Student: What are we starting from?

Tutor: The target is small ribosomal subunit protein bS6 from an Aerophobetes bacterium: MDTYEVILAFQPELDEEIRKATLEKLESIISDGKGKIEDLNQLGMRKFAYEVKKAKEGFFVLASFQTEPSQISRIREFLNSDEVIVRAMLTKQRIPAKGEKDGQSEQSAVDRTSHQGT

The starting design is a 71-residue minibinder: GDFVLYVVGSALYEEEDPNSKDYVFDFALEYEDGEIEYYEVWFDAKGLTYEQIELEMQEAFDFILEKVENQ

Modelled complex:
């Protein structure tokens, strides 16, 4: 059971009851996977840096939840496919990969999977 | 205490998933005492330009900063 955080952006003119229903779907999916939402913080309207699904702004919600790592792909599929969620960004703290510094070991990183500059 | 947050890399999350559209940024949060915490940030990159992916990276960076500062 790991802790995750997700920032969701909803369509800007979405009815509050539809937004609530969508958040209840998310809670149901997490709950079905034996996880739990720890916190929901409605951040309100914020502008996007670029137009997302024809919207220049969205209603943002920050959710913290616990779930098994095996449930994450199901949750991400829901977040990515729901019509009223225009953007989702999921975060978690991860363990160091082989060759990464962690304060106990020192190794050079080999960036074979990165092809984009910072 | 003081810390430095920086990008470690970006990549597809899993190579074996031929339908994956997910992009992952990896960040390192390094504290002054030498402790390092790593964060994955996942988002749907379907249909995004390179410039939009860079804006998503900046947003992910800011999200990690906000999370850490509110601990």

Every structure and outcome discussed here is a computational prediction, with nothing measured.

Student: How does the binder sit?

Tutor: Its third strand pairs with a target strand, with backbone hydrogen bonds from binder Y38, E40 and W42 to target R94, K92 and L90. Its helix lies against target I7, Y50, L62 and M89. Binder D22, D26, E40, E56 and E59 form salt bridges with target arginines. This is our first reference, and each step is compared with the best design so far.

Student: What does F43→L do?

Tutor: It is predicted to impair binding. Binder F43, on the pairing strand, only grazes target A88, yet with leucine no reliable pose emerges. That faint contact doesn't explain the result.

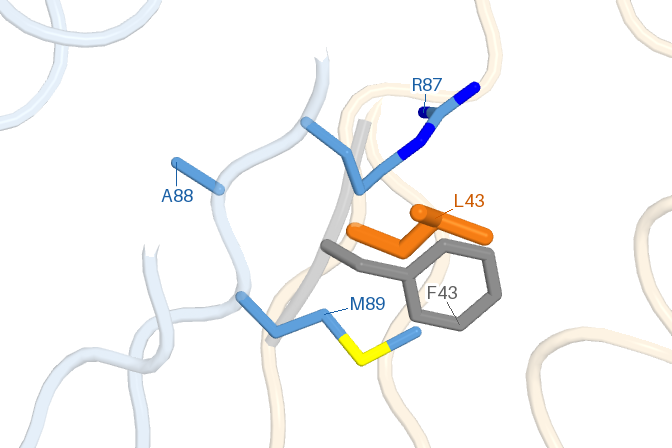
F43→L beside target R87, A88 and M89, with the old side chain gray, the new one orange and target residues blue. Only one of the repeated predictions is pictured each time, with dashes for its possible hydrogen bonds; some don't hold up in repeat predictions, and the text doesn't count them.

Student: And A11→T + Y38→Q + Q52→W?

Tutor: It ranks far worse, with no dependable pose. Binder A11 has no steady contact, Q52 rests on target Y50, and Y38 lies against target R94, P96, E100 and K101. Losing that broad aromatic surface is a plausible cause, though the mutations aren't separated.

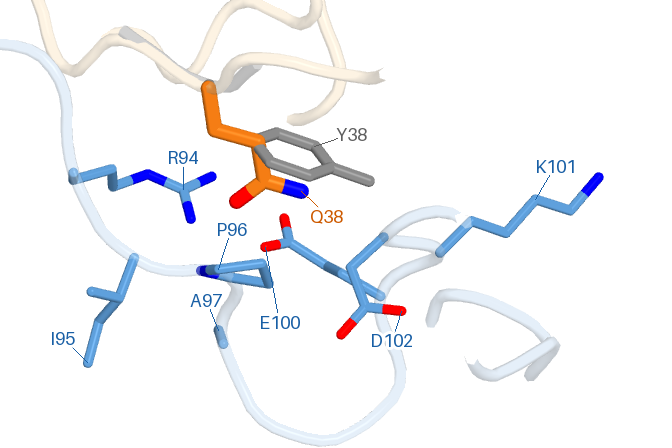
Y38→Q, overlaid on the earlier pose, near target R94, P96, E100 and K101.

Student: What about E59→W in the helix?

Tutor: This is a poorer predicted binder, and its placement is uncertain. Binder E59 forms a salt bridge with target R87, which a bulky, neutral tryptophan cannot supply.

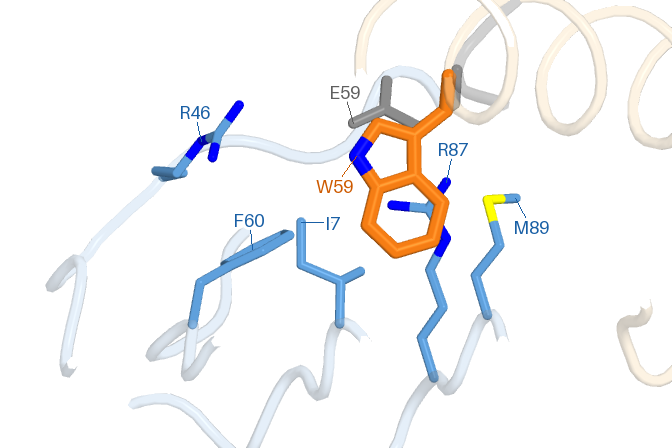
E59→W, overlaid on the earlier pose, near target R46, F60 and R87.

Student: How does E35→K + E51→K + F63→Y fare?

Tutor: The modelled interaction gets stronger, and this becomes the reference. Binder Y63 keeps phenylalanine's packing on target I7, L62 and T91 and adds a hydrogen bond to target E5, suiting a greasy patch with a polar edge. Binder K35 just brushes target G103, and K51 makes no steady contact. The hydroxyl may be what helps, but it isn't tested alone. The pose also shifts, costing binder E56 its contact with target M89 and binder E59 its salt bridge.

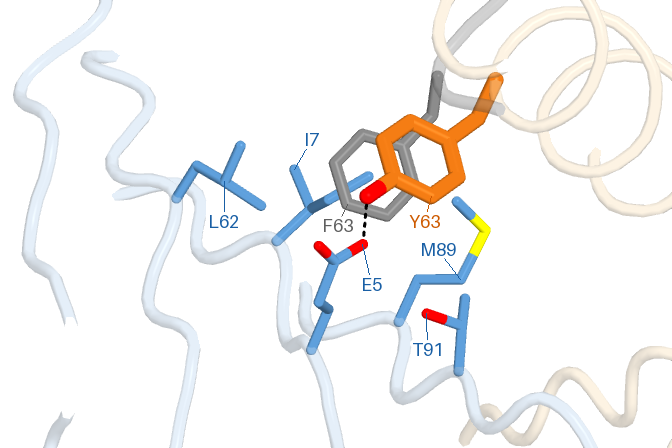
F63→Y among target E5, I7, L62, M89 and T91.

Student: What happens with E59→R?

Tutor: It is expected to reduce affinity sharply. Binder E59 now rests on target A49, whereas arginine only skims target F48 and A49 in a shifted pose. With target R87 nearby, an acid probably fits better than a positive or neutral side chain.

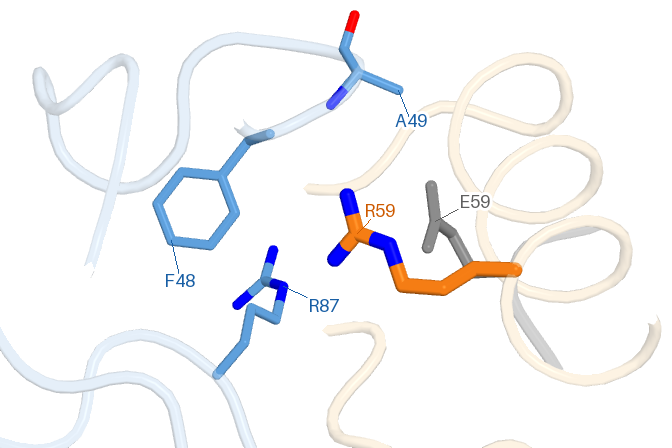
E59→R near target F48, A49 and R87.

Student: And E30→K + Y31→D + E40→D?

Tutor: The modelled interaction gets much weaker. Binder positions 30 and 31 have no steady contact before or after. Binder D40 keeps the backbone bond to target K92 but loses the packing and salt bridge with target R94, perhaps because aspartate is too short. The pose moves, and despite gains elsewhere, binder I36 and Y38 lose contacts with the target loop around K101.

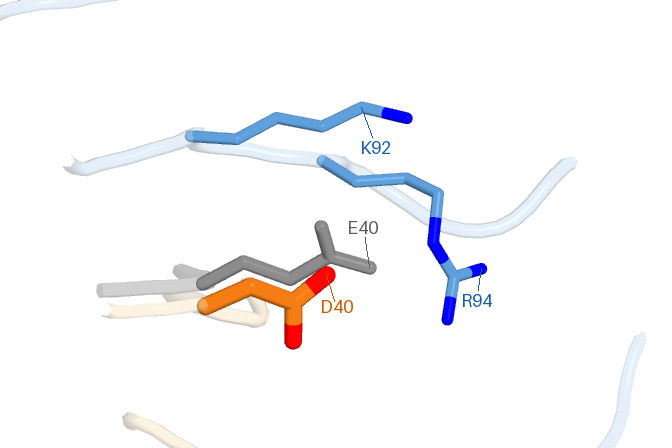
E40→D beside target K92 and R94.

Student: Where does D26→F + E66→N + K67→R rank?

Tutor: Far worse, and no pose can be trusted. In the reference, binder D26, E66 and K67 form salt bridges with target R94, R46 and E5 respectively. Two of those charges disappear and the third changes shape, which may outweigh any relief from D26 lying near the like-charged target E100.

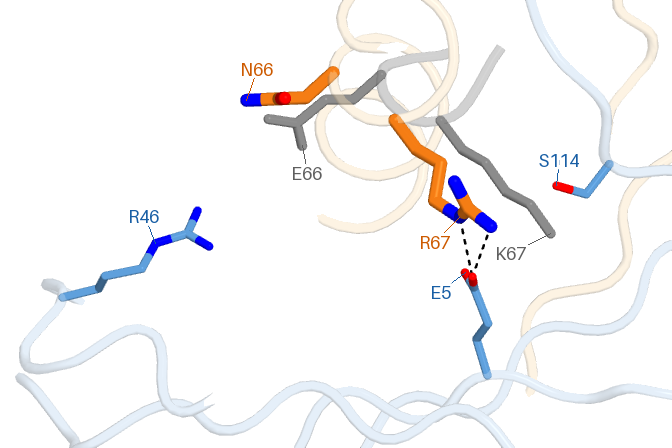
K67→R and E66→N with target E5, R46 and S114.

Student: What of G34→E + I36→L + A60→K?

Tutor: It is a much poorer predicted binder, with no settled pose. Binder G34 and A60 lightly touch target G103 and M89, while I36 leans on target K101. Long charged side chains may crowd places that held tiny ones, but that is an inference.

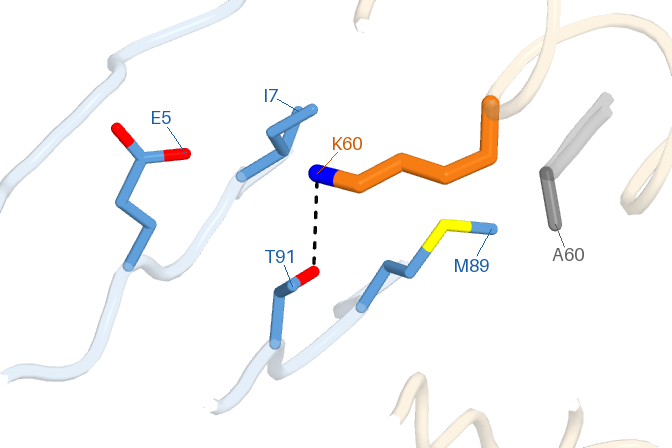
A60→K near target E5, I7, M89 and T91.

Student: How about E37→N + V41→N + E59→Q?

Tutor: That is predicted to impair binding. Binder N37 and N41 gain hydrogen bonds to target Q93 and T91, but position 41 loses valine's hydrophobic contact with target M89. Binder Q59 only brushes the target around A49, and the shifted pose separates binder E40 from target R94's side chain. New hydrogen bonds need not repay lost packing and charge pairing.

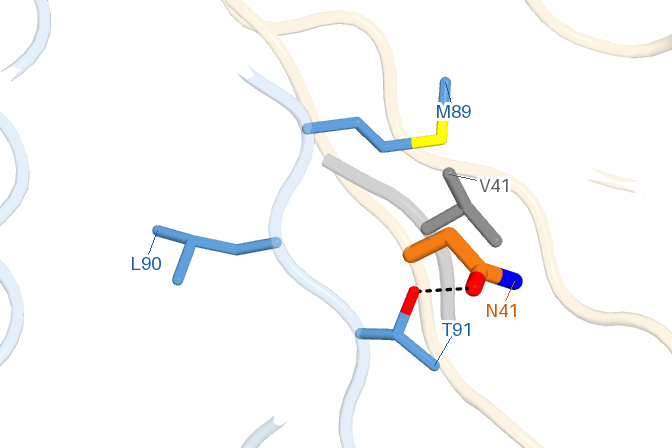
V41→N beside target M89, L90 and T91.

Student: And E37→D + E56→I + Y63→H?

Tutor: It ranks worse. Binder D37 gains a hydrogen bond to target Q93, and binder E59 regains its bridge to target R87. However, binder I56 merely packs on target Y50, without glutamate's hydrogen bond to it or bridge to R87. Binder H63 still bonds to target E5 but loses target T91. Either loss could matter.

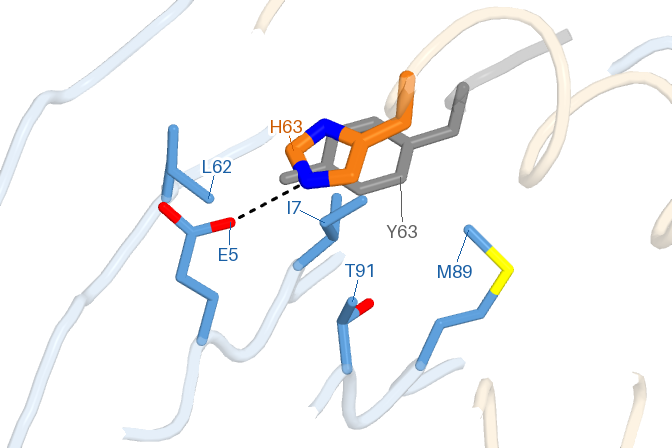
Y63→H among target E5, I7, L62, M89 and T91.

Student: What comes of V7→P + K35→E + D44→N?

Tutor: The modelled interaction gets weaker. Binder N44 stays on target N80 and adds a backbone bond to target A88, while E35 loses lysine's faint touch on target G103. Binder position 7 has no steady contact either way, but proline may distort its strand. As the pose shifts, binder D26 loses its bridge to target R94 and binder Y38 part of its hold on the target loop.

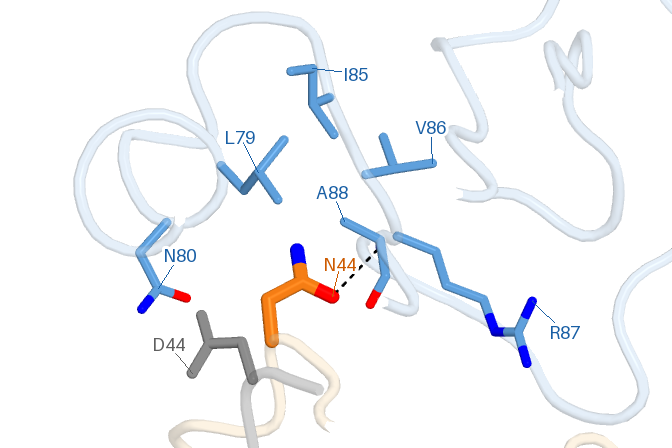
D44→N near target N80, R87 and A88, with the old binder overlaid on the new pose.

Student: What about D17→G + E56→K + D62→E?

Tutor: Affinity is expected to fall steeply, and no convincing pose appears. Binder D17 sits near the like-charged target E77, and D62 has no steady contact. The likeliest culprit is binder E56, which bonds to target Y50 and R87: lysine would face that arginine with another positive charge.

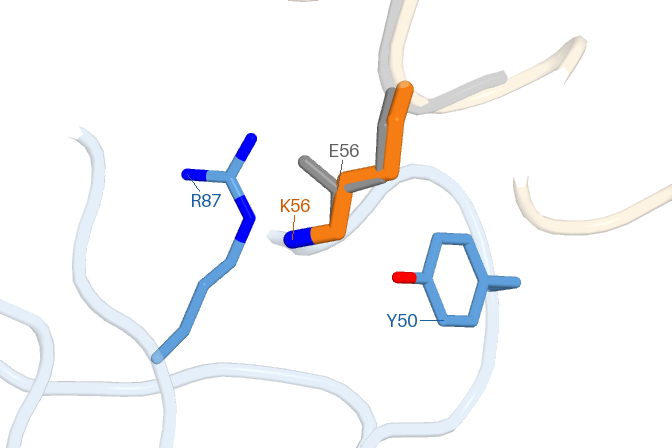
E56→K, overlaid on the earlier pose, beside target Y50 and R87.

Student: And V7→W + W42→L + Q52→T?

Tutor: This ranks far worse, without a reliable pose. Binder W42 lays its ring on target R76, a contact leucine would mimic poorly, and binder Q52 rests on target Y50. Binder V7 has no steady target contact, so tryptophan there might disturb the fold instead.

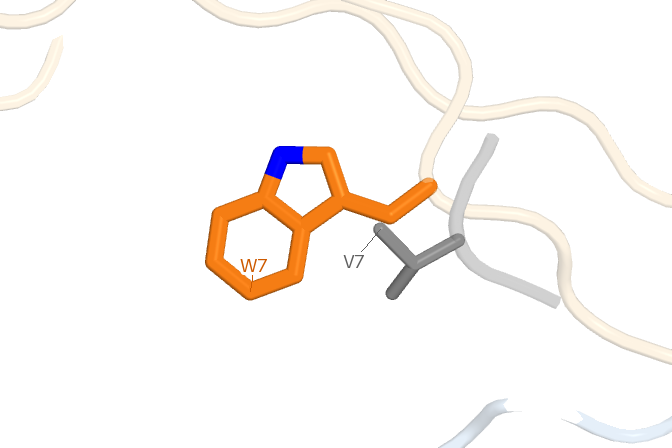
V7→W, overlaid on the earlier pose, with no target residue close enough to draw.

Student: What does F43→I do?

Tutor: It is predicted to improve binding, and is carried into the reference. Where phenylalanine grazed target A88, isoleucine packs against target M89. Leucine ranked worse here, albeit in the starting design, so hydrophobicity alone seems insufficient. Isoleucine's branch next to the backbone favors strands and may aim the side chain better.

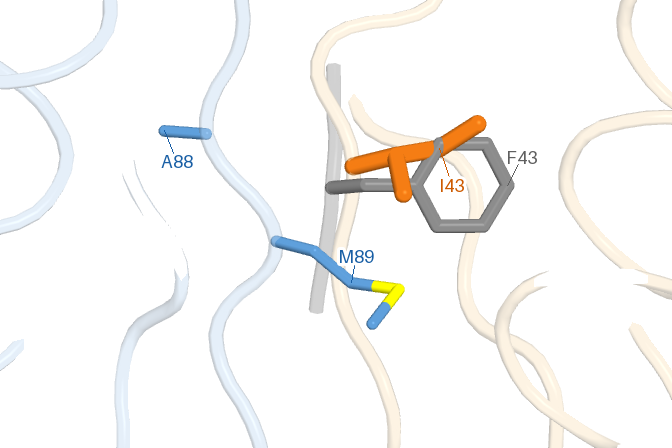
F43→I beside target A88 and M89.

Student: How does D17→N + S20→L + I36→V fare?

Tutor: It is a far better predicted binder and becomes the reference. Binder loop positions 17 and 20 had no steady contact. Now N17 hydrogen-bonds to target E77, which aspartate would tend to repel, and L20 packs on S73, R76 and E77 of the target helix. Binder V36 keeps target K101 and adds D102, while binder E30 gains a bridge to K101. The newly engaged loop plausibly contributes, though no mutation is isolated.

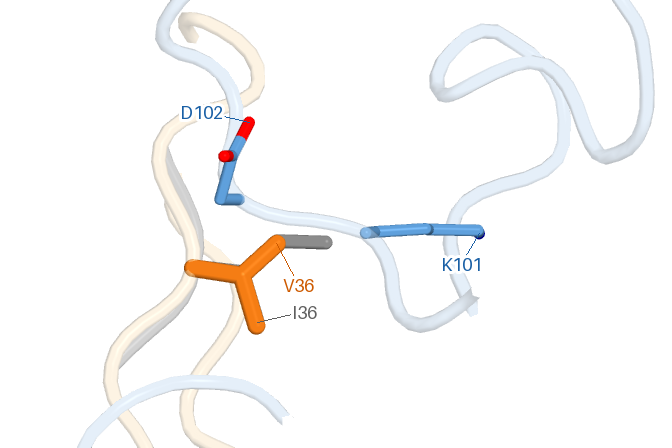
I36→V beside target K101 and D102.

Student: And D26→Y?

Tutor: It is expected to reduce affinity. Binder D26 bridges to target R94, whereas tyrosine finds no steady partner. The pose shifts, and binder E30, V36 and Y38 lose contacts with the target loop. Together with the earlier phenylalanine variant, this suggests that the charge matters here.

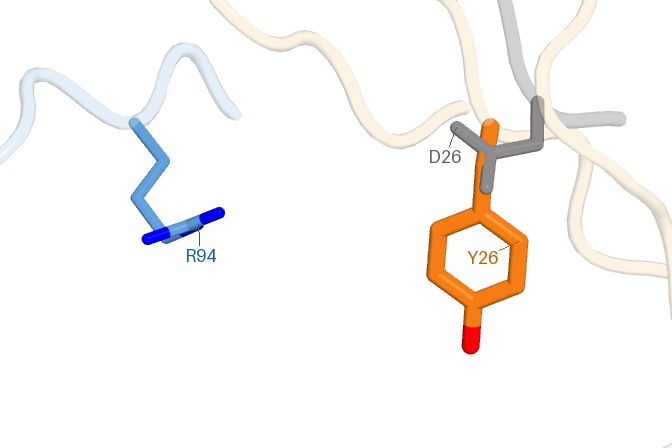
D26→Y beside target R94.

Student: What about E37→R + E59→A + A60→R?

Tutor: The modelled interaction gets far weaker, leaving no dependable pose. Binder E37 and A60 lightly touch target Q93 and M89, and E59 rests on target A49. Trading two acids for two added arginines probably suits this basic surface poorly, and position 60 may lack room.

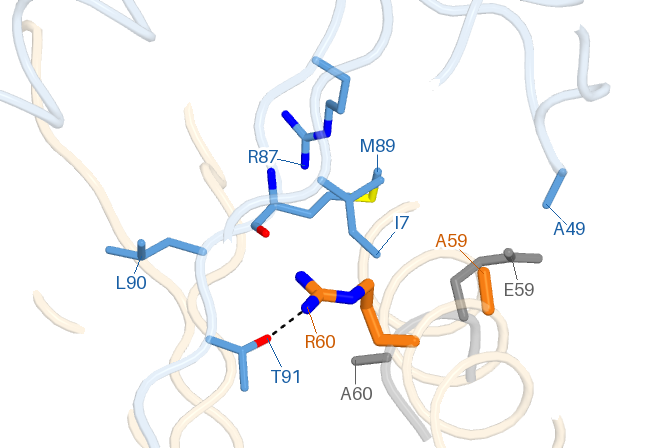
A60→R and E59→A, overlaid near target I7, A49, R87 and M89.

Student: Which design is best overall?

Tutor: The one carrying D17→N + S20→L + E35→K + I36→V + F43→I + E51→K + F63→Y. It ranks far better than the start, with a confidently predicted interface: GDFVLYVVGSALYEEENPNLKDYVFDFALEYEDGKVEYYEVWIDAKGLTYKQIELEMQEAFDYILEKVENQ

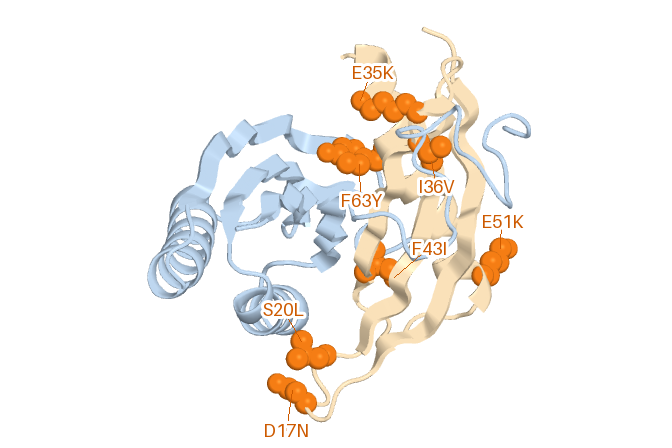
The final complex, target pale blue and binder pale orange, with side chains that differ from the start as orange spheres.

Student: So what does this target want from a binder?

Tutor: The predictions favor a strand paired with target L90 to R94, with aromatics at binder 38 and 42 and branched hydrophobics at 41 and 43 against target M89. They favor acids at binder 22, 26, 40 and 56, facing target R76, R94 and R87, and glutamate kept at 59. Binder Y63 and K67 suit target E5, while N17 and L20 suit the target helix, although many of these preferences come from combined mutations. They disfavor positive charge near target R87, long side chains at binder 60, leucine at 43, and removing or shortening the acids that face target R94.